# Editing a minibinder against a Loccivirinae hydrolase

The target is a Loccivirinae hydrolase, or possibly one domain of it: MHKKTAAIGTLLASMTMVVGISTNAEAATIRSKAYSVAKAQLGDRYCGGNKKSCGGSVGPNSFDCSGLVQYSYKKAGKYVPRTTQSQFKASKDITVNQRQLGDVIYFSHKGTRDHFHVGIYAGSGYMIHANAGSYYGKKVIKEKISSYWGKNYNADYRRLG

The starting binder has 63 residues: MRAADLSPNEFDFLLSSGGIDVDDALENPESAWRRFNAAVASDPYIEPFASPEEFLRALRRLA

The two are predicted to dock like this:
């Protein structure tokens, strides 16, 4: 008699396991996918939005800074705007301590709000970004934020997804 | 800051904002230099390129 009543008690454990699906994992899925897409573009050519001859700025094979962000989020299933300034307006402010893989960093001059550059947060104080500079070969690179960009510019940590 | 000292990403941004295509500017660098300097003349943080030669050197880094 009591053996089958004990099996019904297991139903309560099953109900708690079903309710346990985390919305936090679902909310972070787009950001982590965008990070993985950006990481796959390491070494891809830099192509400025103002230069026609280099294959385009929004992927799949060449990028400018905001084009890499747009491509990465598009592949993760989320539209983001084309330009750094429109992406910034569409993003939410976060603190440095809140940053996660796939969050974004917008750069401006100290003393202006004209965001001219963006990178995708890659963990451990690194970003992945499309660098136009010839020193690193004019390509998508992984770079420590504090070594140049965070030292020389205003860095705004933002969330798109 | 001198325009000659701009990072390549910022120079690319300012060219785009001014409607200046890099390939077109390489074909007519003196004209593009004057247009770029006119476009940044109102920016208190940017000292314009002193010469077409400085502008052309910066363009070639983007090419």
């Amino acid at each position: 008699m009591h053996k089958k009543t004990a099996a019904i008690g297991t139903l309560l454990a099953s109900m708690t396991m079903v309710v346990g699906i985390s919305t936090n994992a679902e909310a972070a899925t787009i950001r982590s996918k965008a990070y993985s897409v950006a990481k796959a573009q390491l070494g891809d050519r830099y192509c400025g939005g103002n230069k026609k001859s280099c294959g385009g700025s929004v992927g799949p094979n060449s990028f400018d800074c905001s084009g890499l962000v747009q491509y990465s989020y598009k592949k993760a299933g989320k539209y983001v705007p084309r330009t750094t300034q429109s992406q910034f307006k569409a993003s939410k402010d976060i603190t440095v301590n809140q940053r996660q893989l796939g969050d974004v960093i917008y750069f401006s001059h100290k003393g202006t709000r004209d965001h001219f550059h963006v990178g995708i947060y890659a963990g451990s104080g690194y970003m992945i970004h499309a660098n136009a500079g010839s020193y690193y070969g004019k390509k998508v690179i992984k770079e420590k934020i504090s070594s140049y960009w965070g030292k020389n510019y205003n860095a705004d940590y933002r969330r798109l997804g | 800051m001198r325009a000659a000292d701009l990072s390549p990403n910022e120079f690319d941004f300012l060219l785009s904002s001014g409607g200046i295509d890099v390939d077109d500017a390489l074909e007519n660098p003196e004209s593009a230099w004057r247009r770029f300097n006119a476009a940044v003349a109102s920016d208190p943080y940017i000292e314009p390129f002193a010469s077409p030669e400085e502008f052309l050197r910066a363009l070639r880094r983007l090419a």

The site is mostly loops, beside strands carrying the target's Phe116 and His117. The binder's first helix lies against these strands, while the start of its second meets the target loop from Asn50 to Ser53. All structures and outcomes here are computed, and none is measured.

## 1. S16R

Is the binder predicted to be worse after S16R than the starting design is? Yes, it binds worse. The binder's Ser16, in helix 1, only grazes the target's Gly49 and Asn50. With arginine, no reliable pose emerges, so a long, charged side chain may be hard to accommodate here.

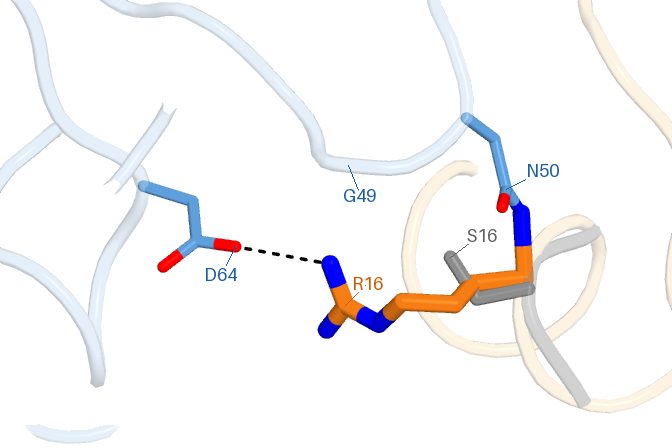
S16R near Gly49, Asn50 and Asp64, with the old side chain gray, the new one orange and target residues blue. In every panel, a dashed line is a polar contact in that particular model; the text counts only contacts that most of the models share.

## 2. L15H

Is the L15H variant predicted to outperform the current lead, still the starting design? No, it underperforms. The binder's Leu15 scarcely reaches the target's Asn50, and the variant cannot be placed confidently. So faint a contact does not explain the loss.

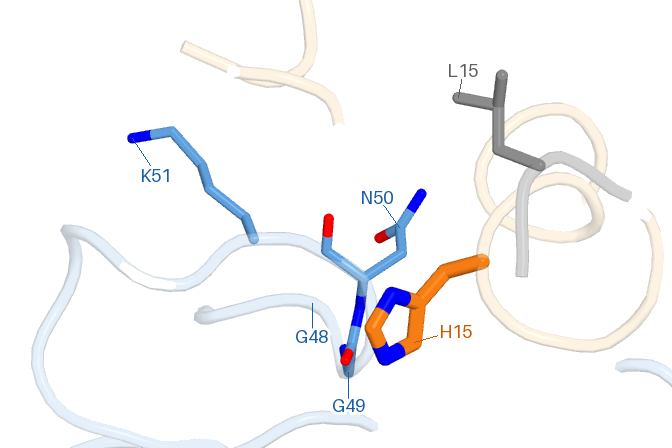
L15H, overlaid on the earlier pose, beside the target's Gly48 to Lys51.

## 3. N9I

Would N9I be predicted to mature affinity? No, it erodes affinity. In helix 1, the binder's Asn9 hydrogen-bonds to the target's His117 and the backbone of Ala130 and Ala132, and rests against Trp149. Isoleucine's side chain cannot form hydrogen bonds, which plausibly explains why the pose becomes uncertain.

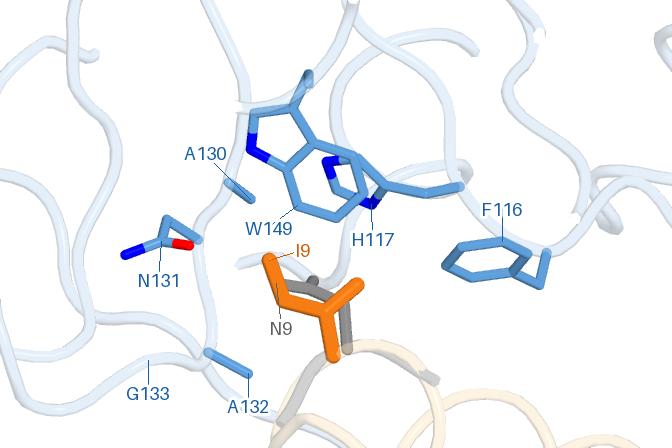
N9I among the target's His117, Ala130, Ala132 and Trp149.

## 4. S7L+N9Q

Does S7L+N9Q favor or disfavor predicted binding? It disfavors binding, leaving no dependable pose. The binder's loop residue Ser7 only brushes the target's Phe116, Tyr148, Trp149 and Tyr153. Glutamine keeps Asn9's amide but may overshoot its partners, although the two edits cannot be separated.

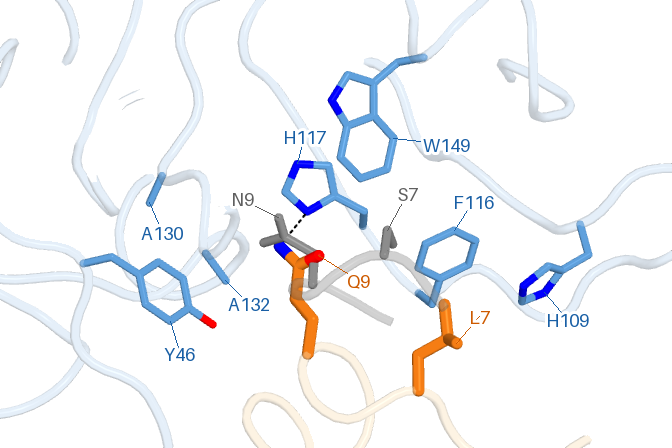
S7L+N9Q near the target's Phe116, His117 and Trp149.

## 5. N9G

What happens to predicted binding when the binder carries N9G? It probably deteriorates, and the pose is unresolved. Glycine removes Asn9's hydrogen-bonding side chain and can loosen a helix. Since it adds no bulk, crowding alone seems unlikely to explain this position's sensitivity.

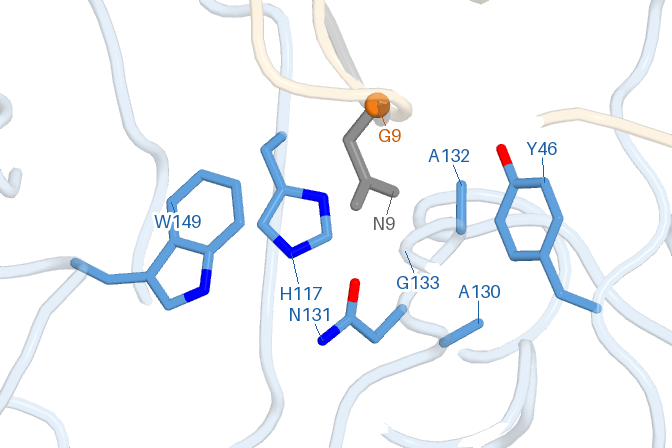
N9G, overlaid on the earlier pose, near the target's His117 and Ala132.

## 6. F13H

Is the binder predicted to be worse after F13H than the current lead is? No, it binds better, and F13H is kept. The binder's Phe13 lay against the target's Gln85 and Phe116. His13 retains Phe116 and hydrogen-bonds to Asp114, suggesting that a polar ring suits this mixed surface. The binder's Asn9 also trades its bond to Ala130's backbone for one to Asn131.

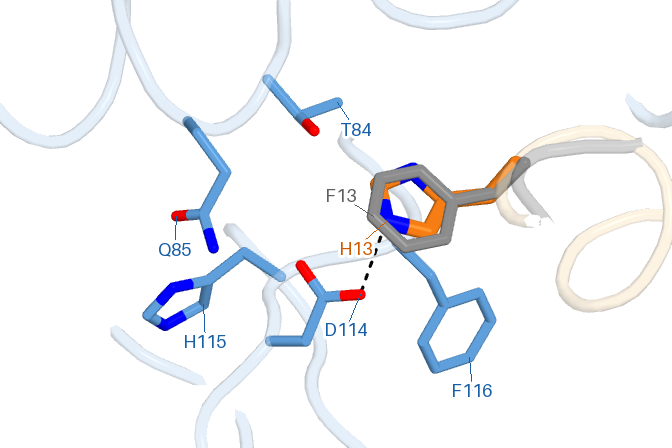
F13H beside the target's Gln85, Asp114 and Phe116.

## 7. P8E+N9H

Is the P8E+N9H variant predicted to outperform the current lead? No, it underperforms badly and has no trustworthy pose. The binder's Pro8 sat against the target's Ala132 and Gly133, while Asn9 bonded to Asn131 and Ala132's backbone. A new charge, a larger ring or both could be responsible.

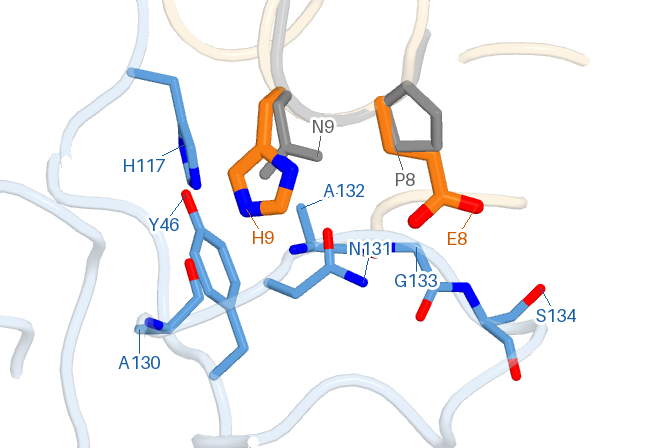
P8E+N9H, overlaid on the earlier pose, near the target's Asn131, Ala132 and Gly133.

## 8. V22I

Would V22I be predicted to mature affinity? Yes, and it joins the current lead. In helix 2, the binder's residue 22 keeps its backbone hydrogen bond with the target's Asn50 and its contact with Lys51. Isoleucine also presses against Asn50, so its extra carbon may improve the fit.

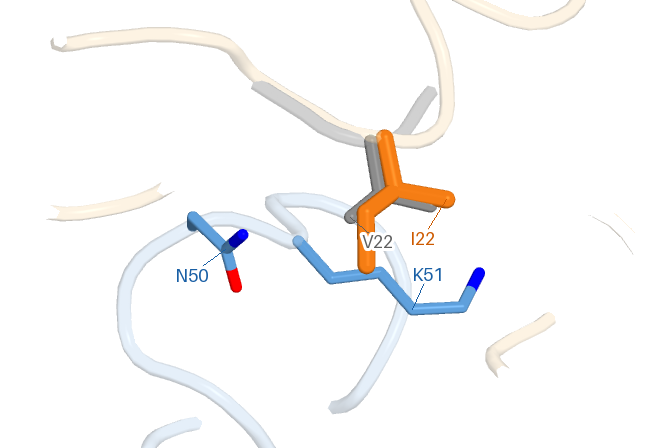
V22I beside the target's Asn50 and Lys51.

## 9. S16F

Does S16F favor or disfavor predicted binding? It disfavors binding. The binder's Ser16 touched the target's Asn50, and Phe16 adds Gly49 and Arg82. However, the binder's Ile22 loses its packing against Asn50, and Asn9 swaps Asn131 and Phe116 for bonds to His117 and Ala130's backbone. These shifts may outweigh the added contact.

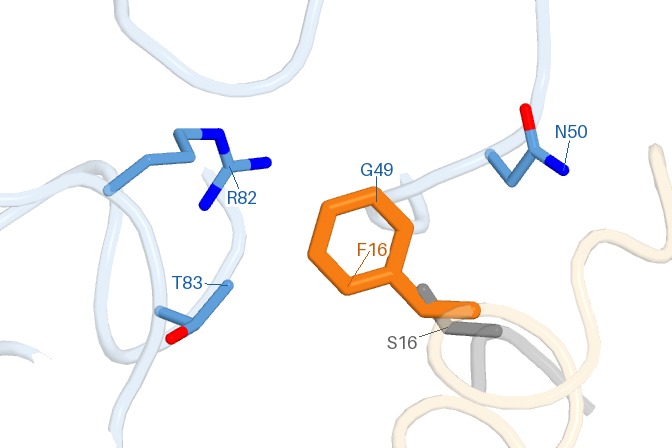
S16F near the target's Gly49, Asn50, Arg82 and Thr83.

## 10. H13F+G18E

What happens to predicted binding with H13F+G18E? It probably deteriorates sharply, with no settled pose. Restoring Phe13 gives up the hydrogen bond to the target's Asp114. The binder's Gly18 had no steady target contact, but glutamate there might disturb the end of helix 1. Neither edit can be blamed alone.

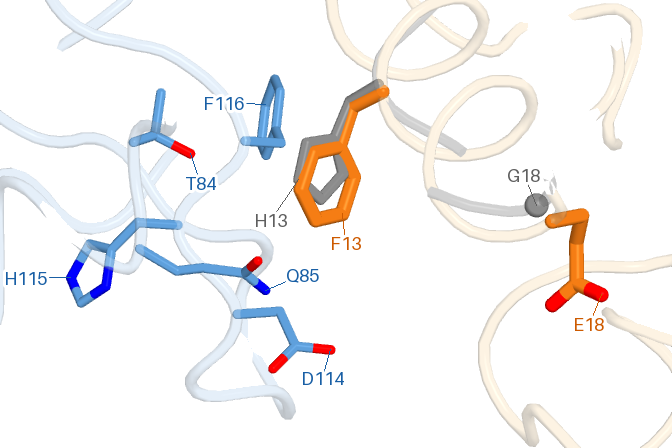
H13F+G18E, with the target's Gln85, Asp114 and Phe116.

## 11. N9H

Is the binder predicted to be worse after N9H than the current lead is? Yes, it binds far worse and cannot be positioned reliably. Histidine thus does harm even without P8E. Its ring can hydrogen-bond, but probably cannot reproduce Asn9's fit against the target's Asn131 and Ala132.

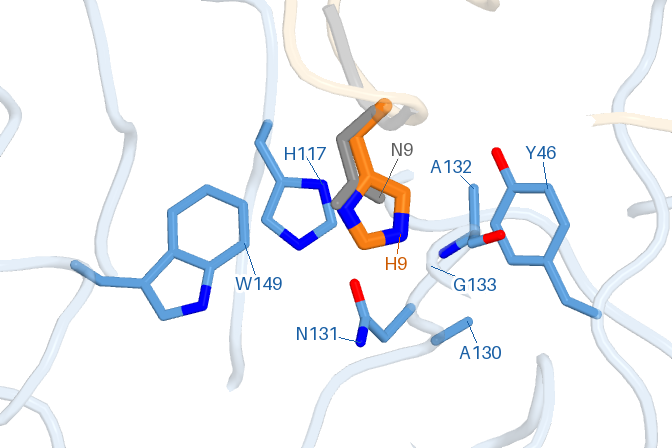
N9H, overlaid on the earlier pose, near the target's His117, Asn131 and Ala132.

## 12. D23N

Is the D23N variant predicted to outperform the current lead? No, it underperforms by a wide margin, and its placement is uncertain. In helix 2, the binder's Asp23 forms a salt bridge with the target's Lys51 and hydrogen-bonds to Ser53's side chain and backbone. Asparagine is similar in size but neutral, suggesting that the charge matters.

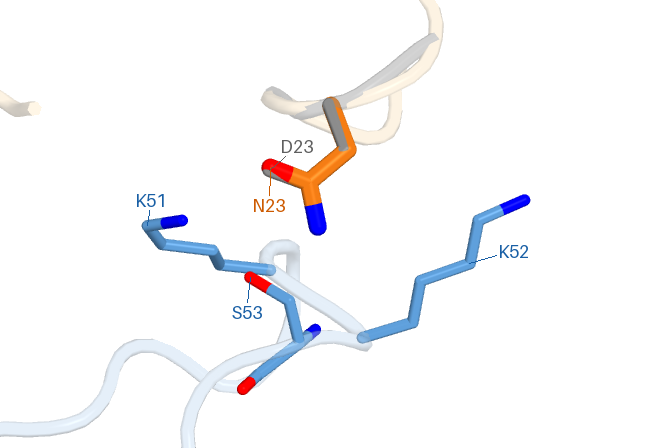
D23N, overlaid on the earlier pose, beside the target's Lys51, Lys52 and Ser53.

## 13. N9D+D12N

Would N9D+D12N be predicted to mature affinity? No, it erodes affinity severely, yielding no credible pose. Aspartate lacks the hydrogen-bond donor of the binder's Asn9. Asparagine removes the charge of Asp12, which bonded to the target's Tyr46 and Asn50. Either change could account for the loss.

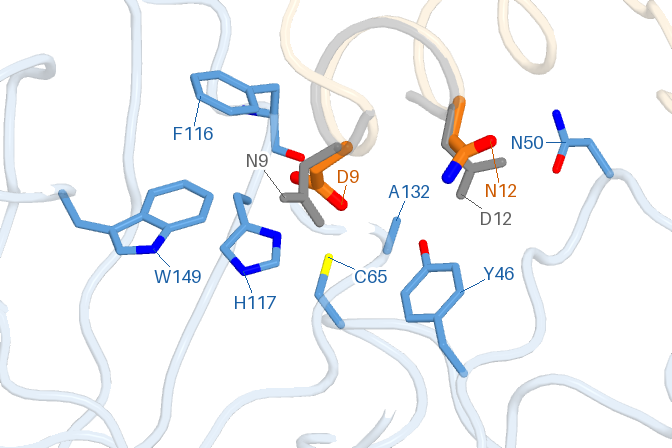
N9D+D12N, overlaid on the earlier pose, near the target's Tyr46, Asn50 and His117.

## 14. S7H+E10A

Does S7H+E10A favor or disfavor predicted binding? It strongly favors binding, and both edits are kept. Where the binder's Ser7 barely reached, His7 lies against the target's Tyr148 and Trp149. Ala10 gives up Glu10's hydrogen bond to His109 and contact with Tyr153, retaining Phe116.

The binder's Asn9 now bonds to Tyr46, His117 and Ala130's backbone, leaving Asn131 and Trp149, while Ile22 stops packing against Asn50. Aromatic contact and a resettled helix may both help, but neither edit is tested alone.

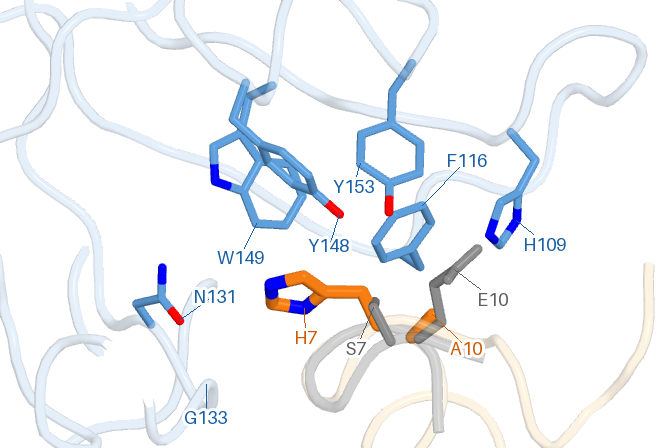
S7H+E10A near the target's His109, Phe116, Tyr148 and Trp149.

## 15. I22V

What happens to predicted binding with I22V? It probably stays level, and Ile22 remains. Both side chains touch the target's Lys51, and the backbone bond with Asn50 persists, though the binder's Asn9 loses its bond to Tyr46. Isoleucine's earlier advantage may have faded along with its packing against Asn50.

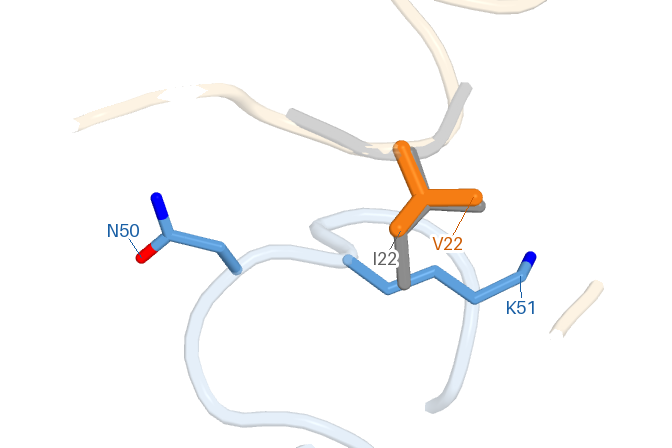
I22V beside the target's Asn50 and Lys51.

## 16. S16F

Is the binder predicted to be worse after S16F than the current lead is? No, it binds better, and S16F is kept. Ser16 only skimmed the target's Gly49 and Asn50, whereas Phe16 covers both, along with Arg82 and Thr83. Unlike in variant 9, no contacts are lost elsewhere. Perhaps S7H+E10A has seated the helix so that the ring fits.

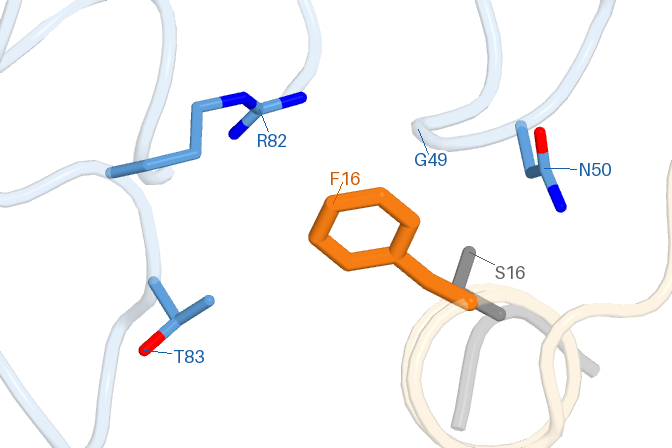
S16F near the target's Gly49, Asn50, Arg82 and Thr83.

## 17. Y45W

Is the Y45W variant predicted to outperform the current lead? No, they perform alike, so Tyr45 stays. Either ring on this binder loop rests against the target's Thr112, and the larger one finds no new partner.

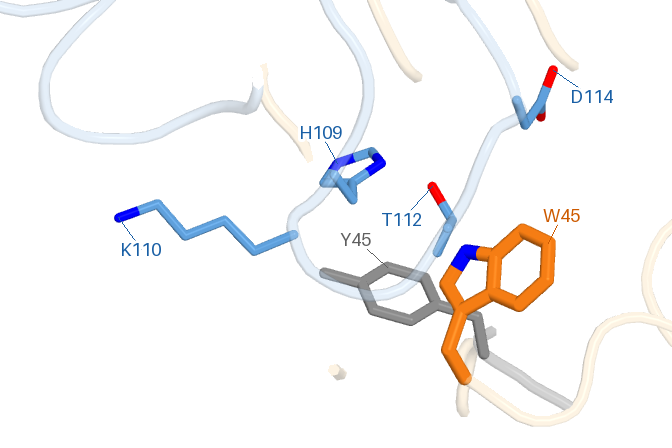
Y45W near the target's His109, Thr112 and Asp114.

## What this target wants

The best design carries S7H+E10A+F13H+S16F+V22I and is predicted to bind far better than the start: MRAADLHPNAFDHLLFSGGIDIDDALENPESAWRRFNAAVASDPYIEPFASPEEFLRALRRLA

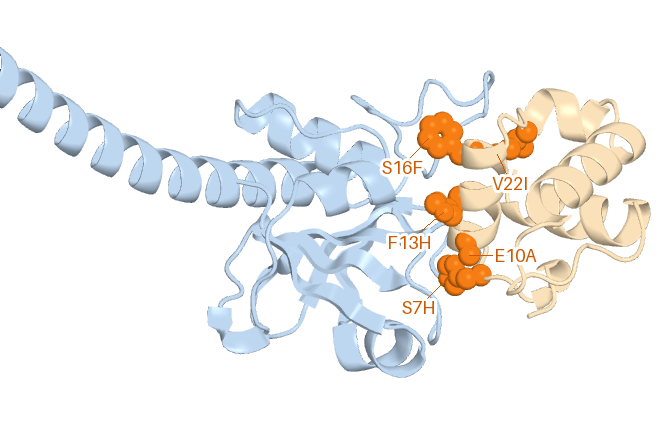
The final complex, with the target pale blue, the binder pale orange and side chains that differ from the start as orange spheres.

The predictions favor two polar anchors on the binder. Asn9 supplies a compact amide for the target's Tyr46, His117 and the backbone of Ala130 and Ala132. Asp23 supplies a negative charge for Lys51 and hydrogen bonds to Ser53.

Around these, they favor rings: His13 for the target's Asp114 and Phe116, and His7, paired with a small Ala10, for Tyr148 and Trp149. Phe16 adds contact with Gly49, Asn50, Arg82 and Thr83, but helps only in the design already carrying that pair. Binder position 22 ultimately accepts isoleucine or valine, its backbone bonded to Asn50, and position 45 accepts tyrosine or tryptophan.

The predictions argue against replacing Asn9, neutralizing Asp23, or introducing Arg16 or His15, though the last two are tried only in the starting design.